Client: The target is the 3'-5' exonuclease DinG from Enterobacteriaceae, with this sequence: MARQAYDWLSLAPLFLDTETTGLDNTAEALEIGLTDAAGQVVFETRLKPTVAIGAQAAAVHGISEQALCGAPSWTDVARQLRHAIGDRPVIIFNARFDIRILKQTAAAHSDPADWLEELMR

The starting minibinder is: MSPKRQIKSRFIPAWSNILAAKSKREASEAAERYERSVAGLIESEDIREAVENNLDLMQELIDLYPN

Predicted complex (target, then binder):
């Protein structure tokens, strides 16, 4: 369901951002954050990717593979992320990129993650 | 700070100003300030598309303000 902008005035939107292993069609998210309009972090988690972290990506975010040891898998993270979002609108600076990365991450865990398509709004 | 990071760092504050606006005019002025503040920082088509998509979304919100 496409939400109208006035729902955002009443529901207080969240802002989603990711850090990734790279930019290509095999890249996965390794960190997901939700922030409110006041700049407060509402939800933040790291994920253990199934692919190596590209050197250029690591140079940007500084997250090492060692730092991700013990991080949860996509399955638990997806559930937590959906819960943290609830029914609030989600705004993403580069929605096409971040949603593609999240779907690629889900696919690596055999999760179709159809609910992510609702964030394209 | 790189141009891309500067654009992204201004993103949430811009939205916050629009959401807190008390009139359509105030919301429009906030969106215009964001657009002007990032216009000289856009260095790739990917970032241009992201900025343009968000300005369009901001306009959808602004259009719902009664006045």
């Amino acid at each position: 369901m496409a939400r109208q902008a006035y729902d955002w005035l009443s529901l207080a939107p969240l802002f989603l951002d990711t850090e990734t292993t790279g930019l290509d069609n095999t890249a996965e998210a390794l960190e997901i954050g939700l922030t409110d309009a006041a700049g407060q972090v509402v939800f933040e988690t790291r994920l253990k990717p199934t692919v190596a972290i590209g050197a250029q990506a690591a140079a940007v975010h500084g997250i090492s593979e060692q730092a991700l040891c013990g991080a949860p898998s996509w399955t638990d993270v997806a559930r937590q992320l959906r819960h943290a979002i609830g029914d609030r609108p989600v705004i993403i600076f580069n929605a096409r990129f971040d949603i593609r990365i999240l779907k690629q991450t889900a696919a690596a865990h055999s999760d179709p993650a159809d609910w992510l398509e609702e964030l394209m709004r | 700070m790189s141009p891309k990071r500067q654009i992204k760092s201004r993103f949430i504050p811009a939205w916050s100003n629009i959401l807190a606006a008390k009139s359509k005019r105030e919301a429009s002025e906030a969106a215009e300030r964001y657009e002007r503040s990032v216009a000289g920082l856009i260095e790739s088509e990917d970032i241009r598309e992201a900025v343009e998509n968000n300005l369009d979304l901001m306009q959808e919100l602004i259009d719902l303000y009664p006045n």

Consultant: All structures and outcomes here are computed rather than measured, with each swap's effect inferred from a predicted interface.

Client: Is S16->V + Y65->N in the binder harmful or helpful to the complex?

Consultant: Very harmful, by prediction, so the starting design remains the baseline. S16, in binder helix 1, hydrogen-bonds to the backbone of target A37. Valine still touches A37 but has no hydroxyl to make that bond. Binder loop residue 65 trades target L9 for Y6, and the whole pose shifts. Either swap could be responsible.

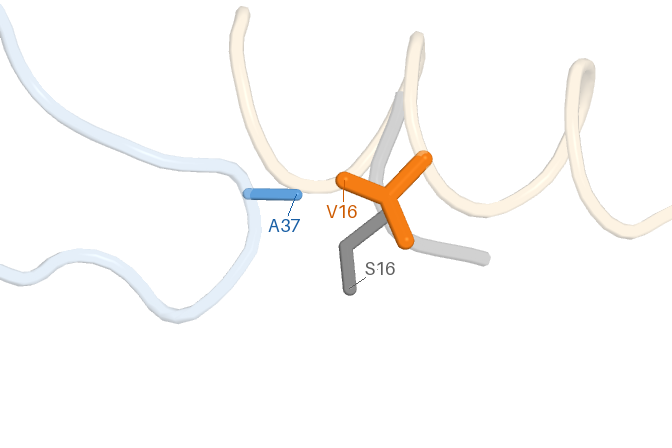
S16->V beside target A37, with the old side chain gray, the new one orange and target residues blue. These views use one predicted model apiece and draw its polar contacts as dashes; the description keeps to bonds found in a majority of the models.

Client: What's the effect of K8->R + L41->I on binding?

Consultant: Negative in the prediction, and the baseline stays. K8, in helix 1, forms a salt bridge with target D17 and leans on target F93. Arginine keeps only the F93 contact, despite its positive charge. Position 41, in helix 2, has no lasting target contact either way, so the lost bridge is the likelier cause.

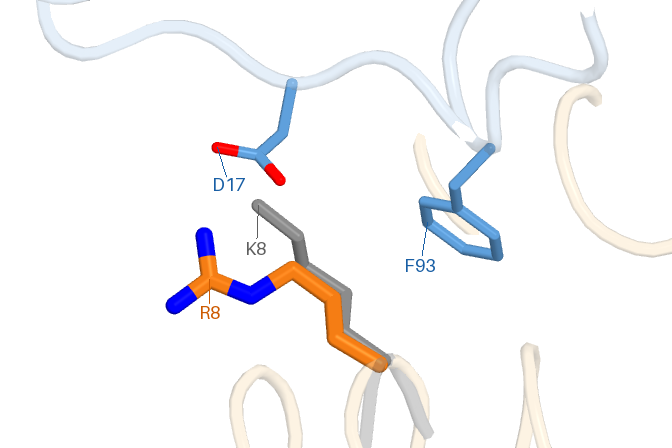
K8->R with target D17 and F93.

Client: Verdict on D46->H + L64->F?

Consultant: Predicted neutral, so neither is kept. Both lie in binder helix 3. Histidine gives up the hydrogen bond to target N94 and only grazes it, while phenylalanine reaches target A2 as well as A5. The effects may be small or may cancel.

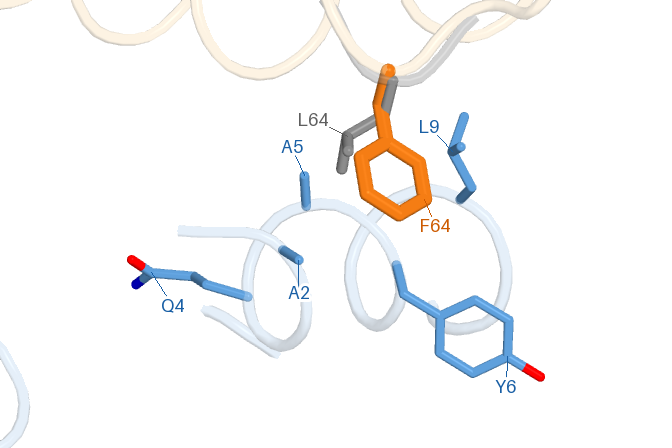
L64->F near target A2, A5 and L9.

Client: Is the candidate with I47->R + E60->M a worse binder than the baseline?

Consultant: Yes, it is predicted to bind far worse, and is dropped. In helix 3, I47 rests against target F93, while E60 only brushes target A5. The candidate cannot be placed reliably, so its contacts are unknown. Putting a charge into the hydrophobic packing around F93 is a plausible cause.

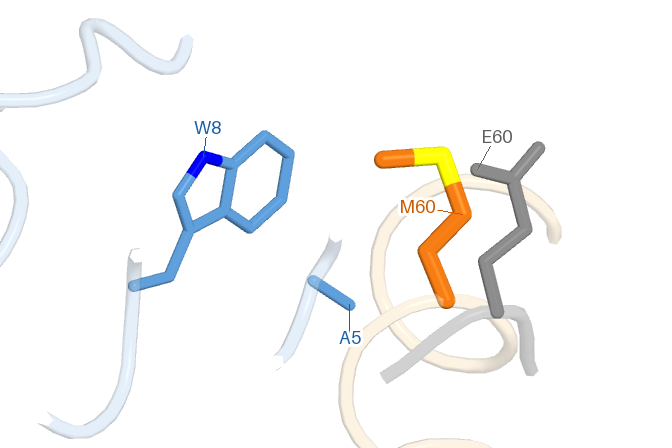
E60->M near target A5 and W8, with the candidate laid onto the baseline's pose.

Client: Does A50->G + N54->K reduce how well the binder holds on?

Consultant: Yes, the predicted hold is greatly reduced, so the baseline stands. In helix 3, A50 sits against target loop residues F93 and N94, which glycine hardly reaches. Lysine keeps N54's hydrogen bond to the F93 backbone and adds one to target I92. Yet the pose shifts: binder F11 loses I92 and F93, and binder K8 loses its salt bridge. The new bonds apparently cannot make up for the disturbed packing.

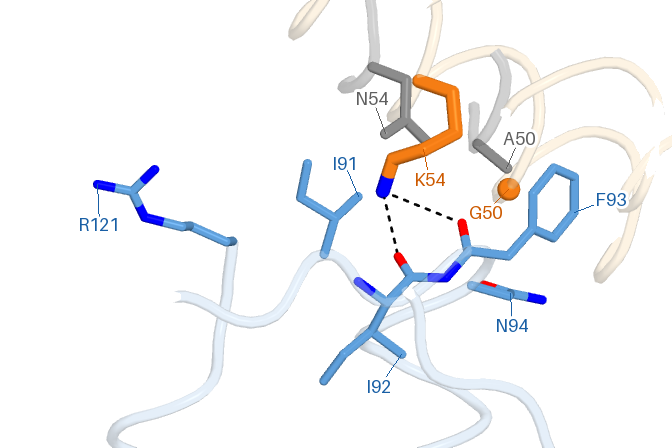
A50->G + N54->K beside target I92, F93 and N94.

Client: Does S16->M + N54->M strengthen binding?

Consultant: No, predicted binding gets much weaker, and both are discarded. S16 and N54 hydrogen-bond to the target backbone at A37 and F93, respectively. Methionine's side chain cannot donate such bonds, which may explain the result, though no dependable pose emerges to confirm it.

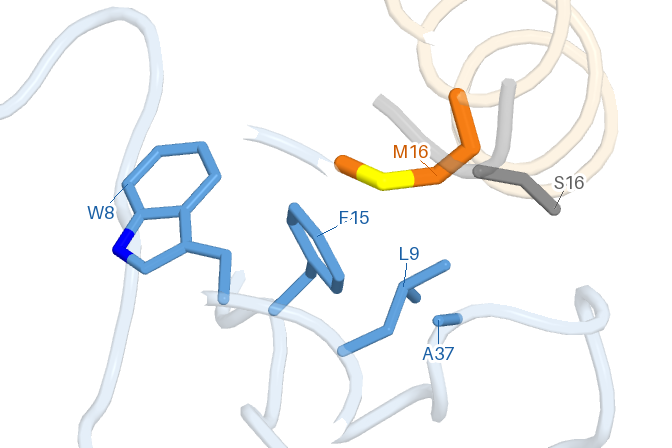
S16->M among target W8, L9, F15 and A37.

Client: Is A50->L + N54->S harmful or helpful?

Consultant: The prediction is very harmful, so neither carries forward. Both new residues touch target F93, but leucine loses target N94 and serine lacks asparagine's bond to the backbone. The binder shifts, taking its F11 off target I91 and I92. Leucine may be too bulky here, or serine too short.

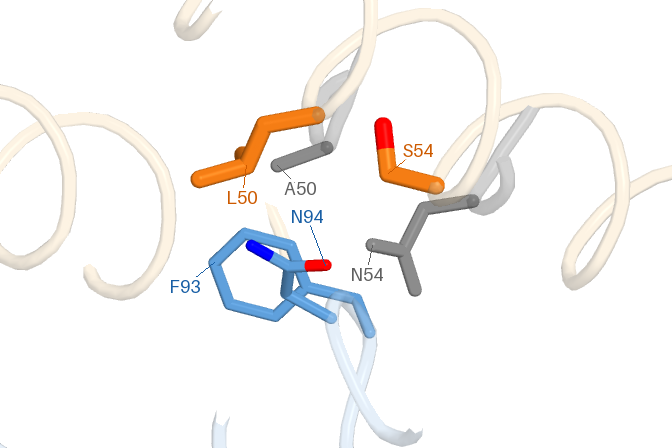
A50->L + N54->S at target F93 and N94, with the old binder laid onto the new pose.

Client: What's the effect of D46->S + E49->D?

Consultant: Neutral, as modelled, leaving the baseline unchanged. Serine loses the hydrogen bond to target N94, and the shorter aspartate loses E49's salt bridge to target R96. These polar links from helix 3 therefore seem dispensable.

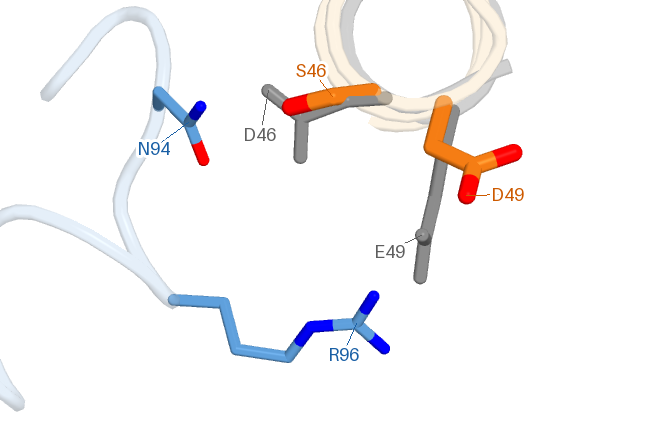
D46->S + E49->D with target N94 and R96.

Client: Verdict on I7->V + L19->F?

Consultant: Predicted detrimental, and not adopted. In helix 1, valine retains I7's contact with target F93, while phenylalanine keeps L19's contact with target P13 and adds W8 and I91. The contacts don't explain the decline, but they show that touching more of the target need not help.

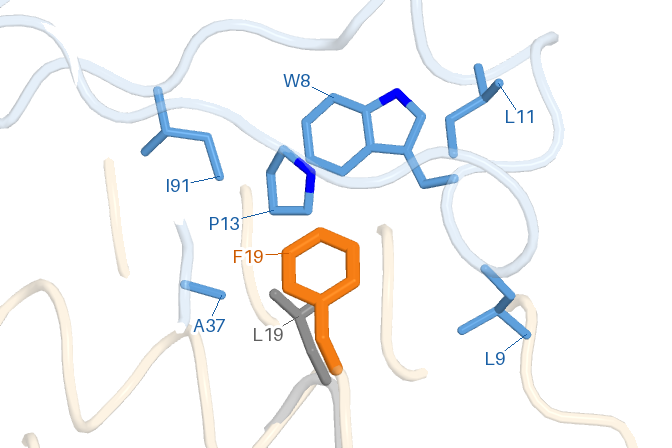
L19->F near target W8, P13 and I91.

Client: Does A50->E + L57->A make a worse binder than the baseline?

Consultant: Yes, far worse by prediction, so it is set aside. No trustworthy pose is available. Glutamate brings bulk and charge to where A50 meets target F93, and alanine removes most of the helix 3 side chain that lies against target W8. Either could undermine the hydrophobic fit.

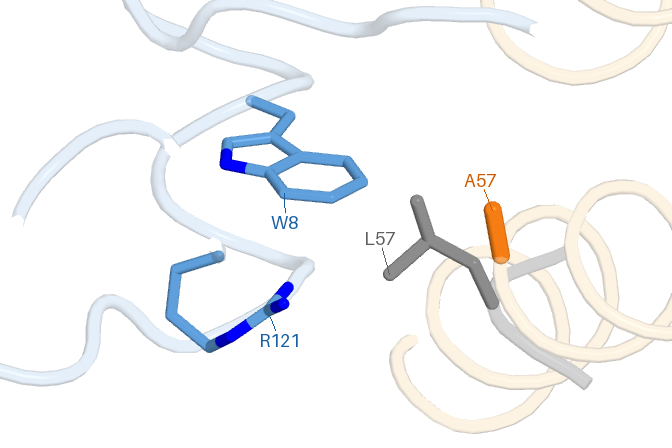
L57->A near target W8 and R121, with the candidate overlaid on the baseline's pose.

Client: Does S16->T + E60->Q loosen the binder's hold?

Consultant: Yes, the modelled hold is reduced, and the baseline remains. Threonine preserves the hydrogen bond to target A37 but loses serine's close packing there, perhaps because its extra methyl group fits poorly. Glutamine loses only a faint touch on target A5, although its role is not separated out.

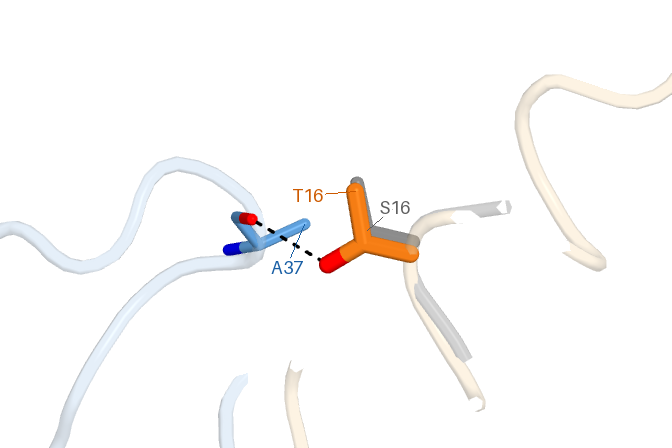
S16->T beside target A37.

Client: Does D46->E + L64->Q strengthen binding?

Consultant: Yes, predicted binding strengthens, and this candidate becomes the baseline. Glutamate keeps the hydrogen bond to target N94. Where L64 simply rests on target A5, glutamine hydrogen-bonds to the backbone of target Y6 and W8 and lies against W8 and L9. Binder E60 and N54 also gain bonds to the target backbone, at Y6 and I92. An amide suits exposed backbone, so Q64 may drive the gain, but it is not tested alone.

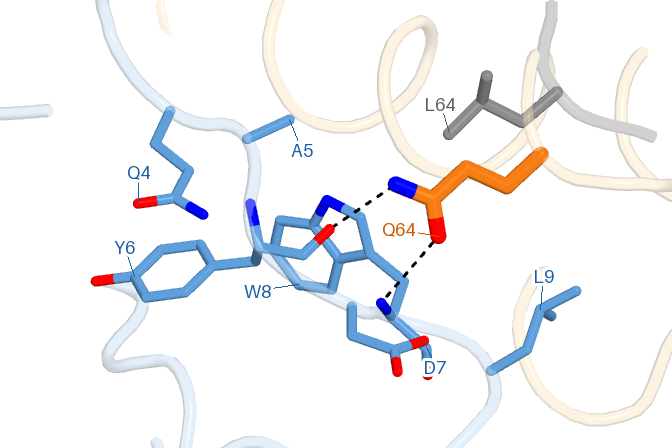
L64->Q with target A5, Y6, W8 and L9.

Client: On that baseline, is A50->N + L61->A harmful or helpful?

Consultant: Very harmful in the prediction, so both are dropped. The binder's placement becomes uncertain. Asparagine puts a polar group at the position facing target F93, while alanine trims L61, a helix 3 contact with target W8. Both could weaken hydrophobic packing.

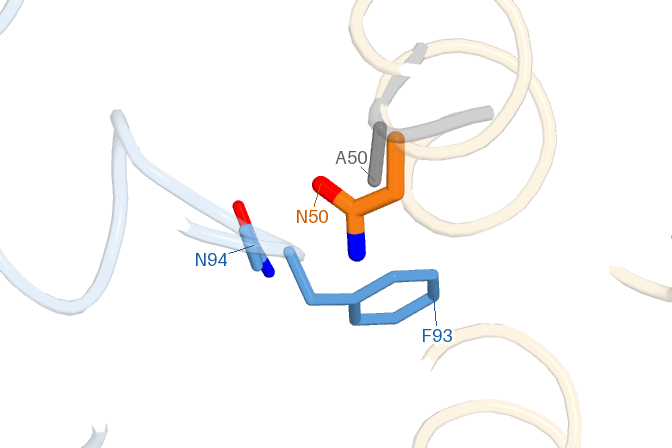
A50->N at target F93 and N94, with the candidate laid onto the baseline's pose.

Client: What's the effect of L19->Y + E49->S?

Consultant: Computed as neutral, so the baseline holds. Tyrosine keeps target P13, adds packing against target W8 and hydrogen-bonds to its backbone. Serine gives up the bridge to target R96, and the recently gained backbone bonds from binder N54 and E60 disappear. Gains and losses may balance.

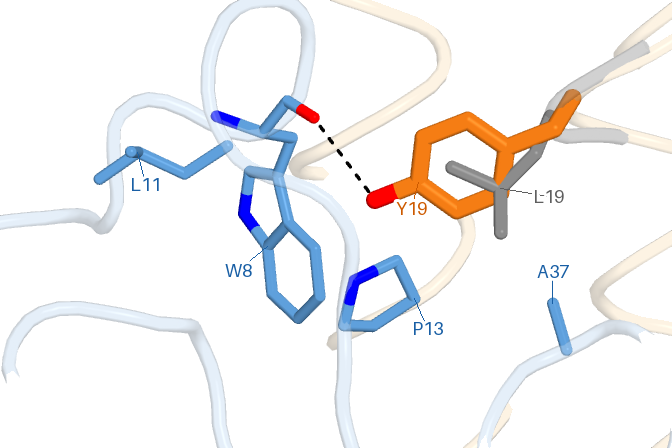
L19->Y near target W8 and P13.

Client: Verdict on L19->F + Q64->K?

Consultant: Predicted strongly detrimental, and neither is kept. Phenylalanine adds target W8 and L9 to the P13 contact. Lysine lies against target Q4 and A5 without glutamine's backbone bonds, and binder N54 and E60 lose their bonds to target I92 and Y6. That network may matter, but L19->F also appears in an earlier losing candidate, so the blame is uncertain.

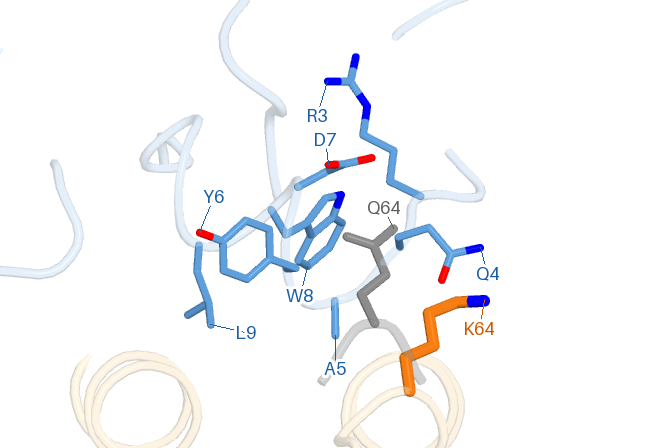
Q64->K beside target Q4, A5, Y6 and W8.

Client: Is the binder worse than the baseline after L61->S + Y65->R?

Consultant: No, it is expected to bind about the same, and the baseline stays. Serine still touches target W8, while arginine only skims target L9, tyrosine's packing partner. Binder I12 and I47 lose some packing too, and binder L57 gains target Y6. Large hydrophobic residues seem optional at 61 and 65, which casts more suspicion on their earlier partners, A50->N and S16->V.

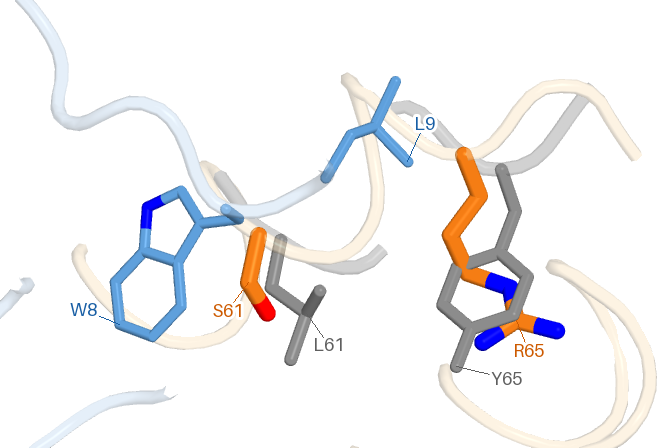
L61->S + Y65->R with target W8 and L9.

Client: Does L19->I + E49->Q reduce the hold on the target?

Consultant: No, the predicted hold is essentially unaffected, and neither is adopted. Isoleucine meets target P13 as leucine does. Uncharged glutamine cannot form the salt bridge and scarcely reaches target R96, again suggesting that this bridge contributes little.

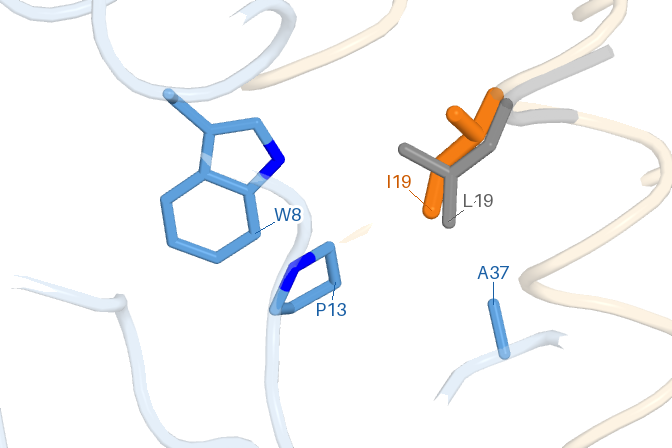
L19->I near target W8, P13 and A37.

Client: Does A50->V + E60->F strengthen binding?

Consultant: Yes, it strengthens predicted binding and becomes the baseline. Valine keeps alanine's contacts with target F93 and N94, and may fill that space more snugly without leucine's bulk. Phenylalanine has no lasting target contact, giving up E60's salt bridge to target R3, hydrogen bonds to Y6 and W8, and nearby packing. Binder E46, N54 and Q64 also lose bonds to target N94, I92 and W8, respectively. The contacts don't explain the gain, and neither swap is isolated.

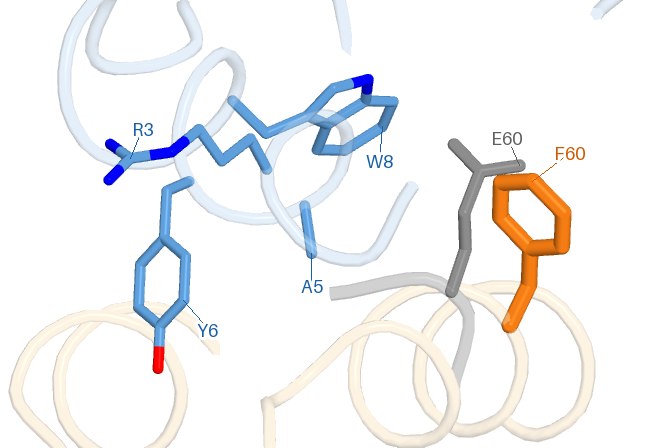
E60->F with target R3, A5, Y6 and W8.

Client: Which design is best overall?

Consultant: The one carrying D46->E + A50->V + E60->F + L64->Q. It has a confidently modelled interface and is predicted to bind better than the start: MSPKRQIKSRFIPAWSNILAAKSKREASEAAERYERSVAGLIESEEIREVVENNLDLMQFLIDQYPN

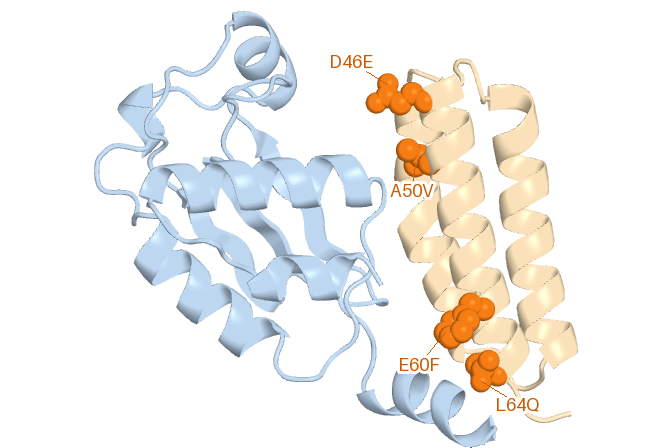
The whole final complex, with the target pale blue, the binder pale orange and side chains that differ from the start as orange spheres.

Client: What does this target want from a binder?

Consultant: The predictions favor a hydrophobic face built from helices 1 and 3. Binder I7, F11, I47 and V50 gather around target F93, while binder F11, I12, W15 and L57 cover the patch formed by target W8, F15 and I91. F11, I12 and W15 are never swapped, so their importance rests on contacts alone. Position 50 appears to need a compact nonpolar side chain: alanine and valine fit, whereas candidates with glycine, leucine, glutamate or asparagine fare far worse, each alongside another swap.

Around that face, the predictions favor keeping lysine at 8 for target D17, and serine at 16 and asparagine at 54 for the target's loop backbone at A37 and F93. Glutamine at 64 belongs to an improving pair, though its hydrogen bonds do not clearly persist in the final design. Binder positions 46, 49, 61 and 65 look more forgiving, and 60 needs no steady contact. Position 19 accepts leucine, isoleucine or tyrosine, while both phenylalanine candidates lose.

The predictions argue against charge at 47 or 50, against replacing K8, S16 or N54 even with similar residues, and against accepting extra contacts at the cost of the packing around target F93.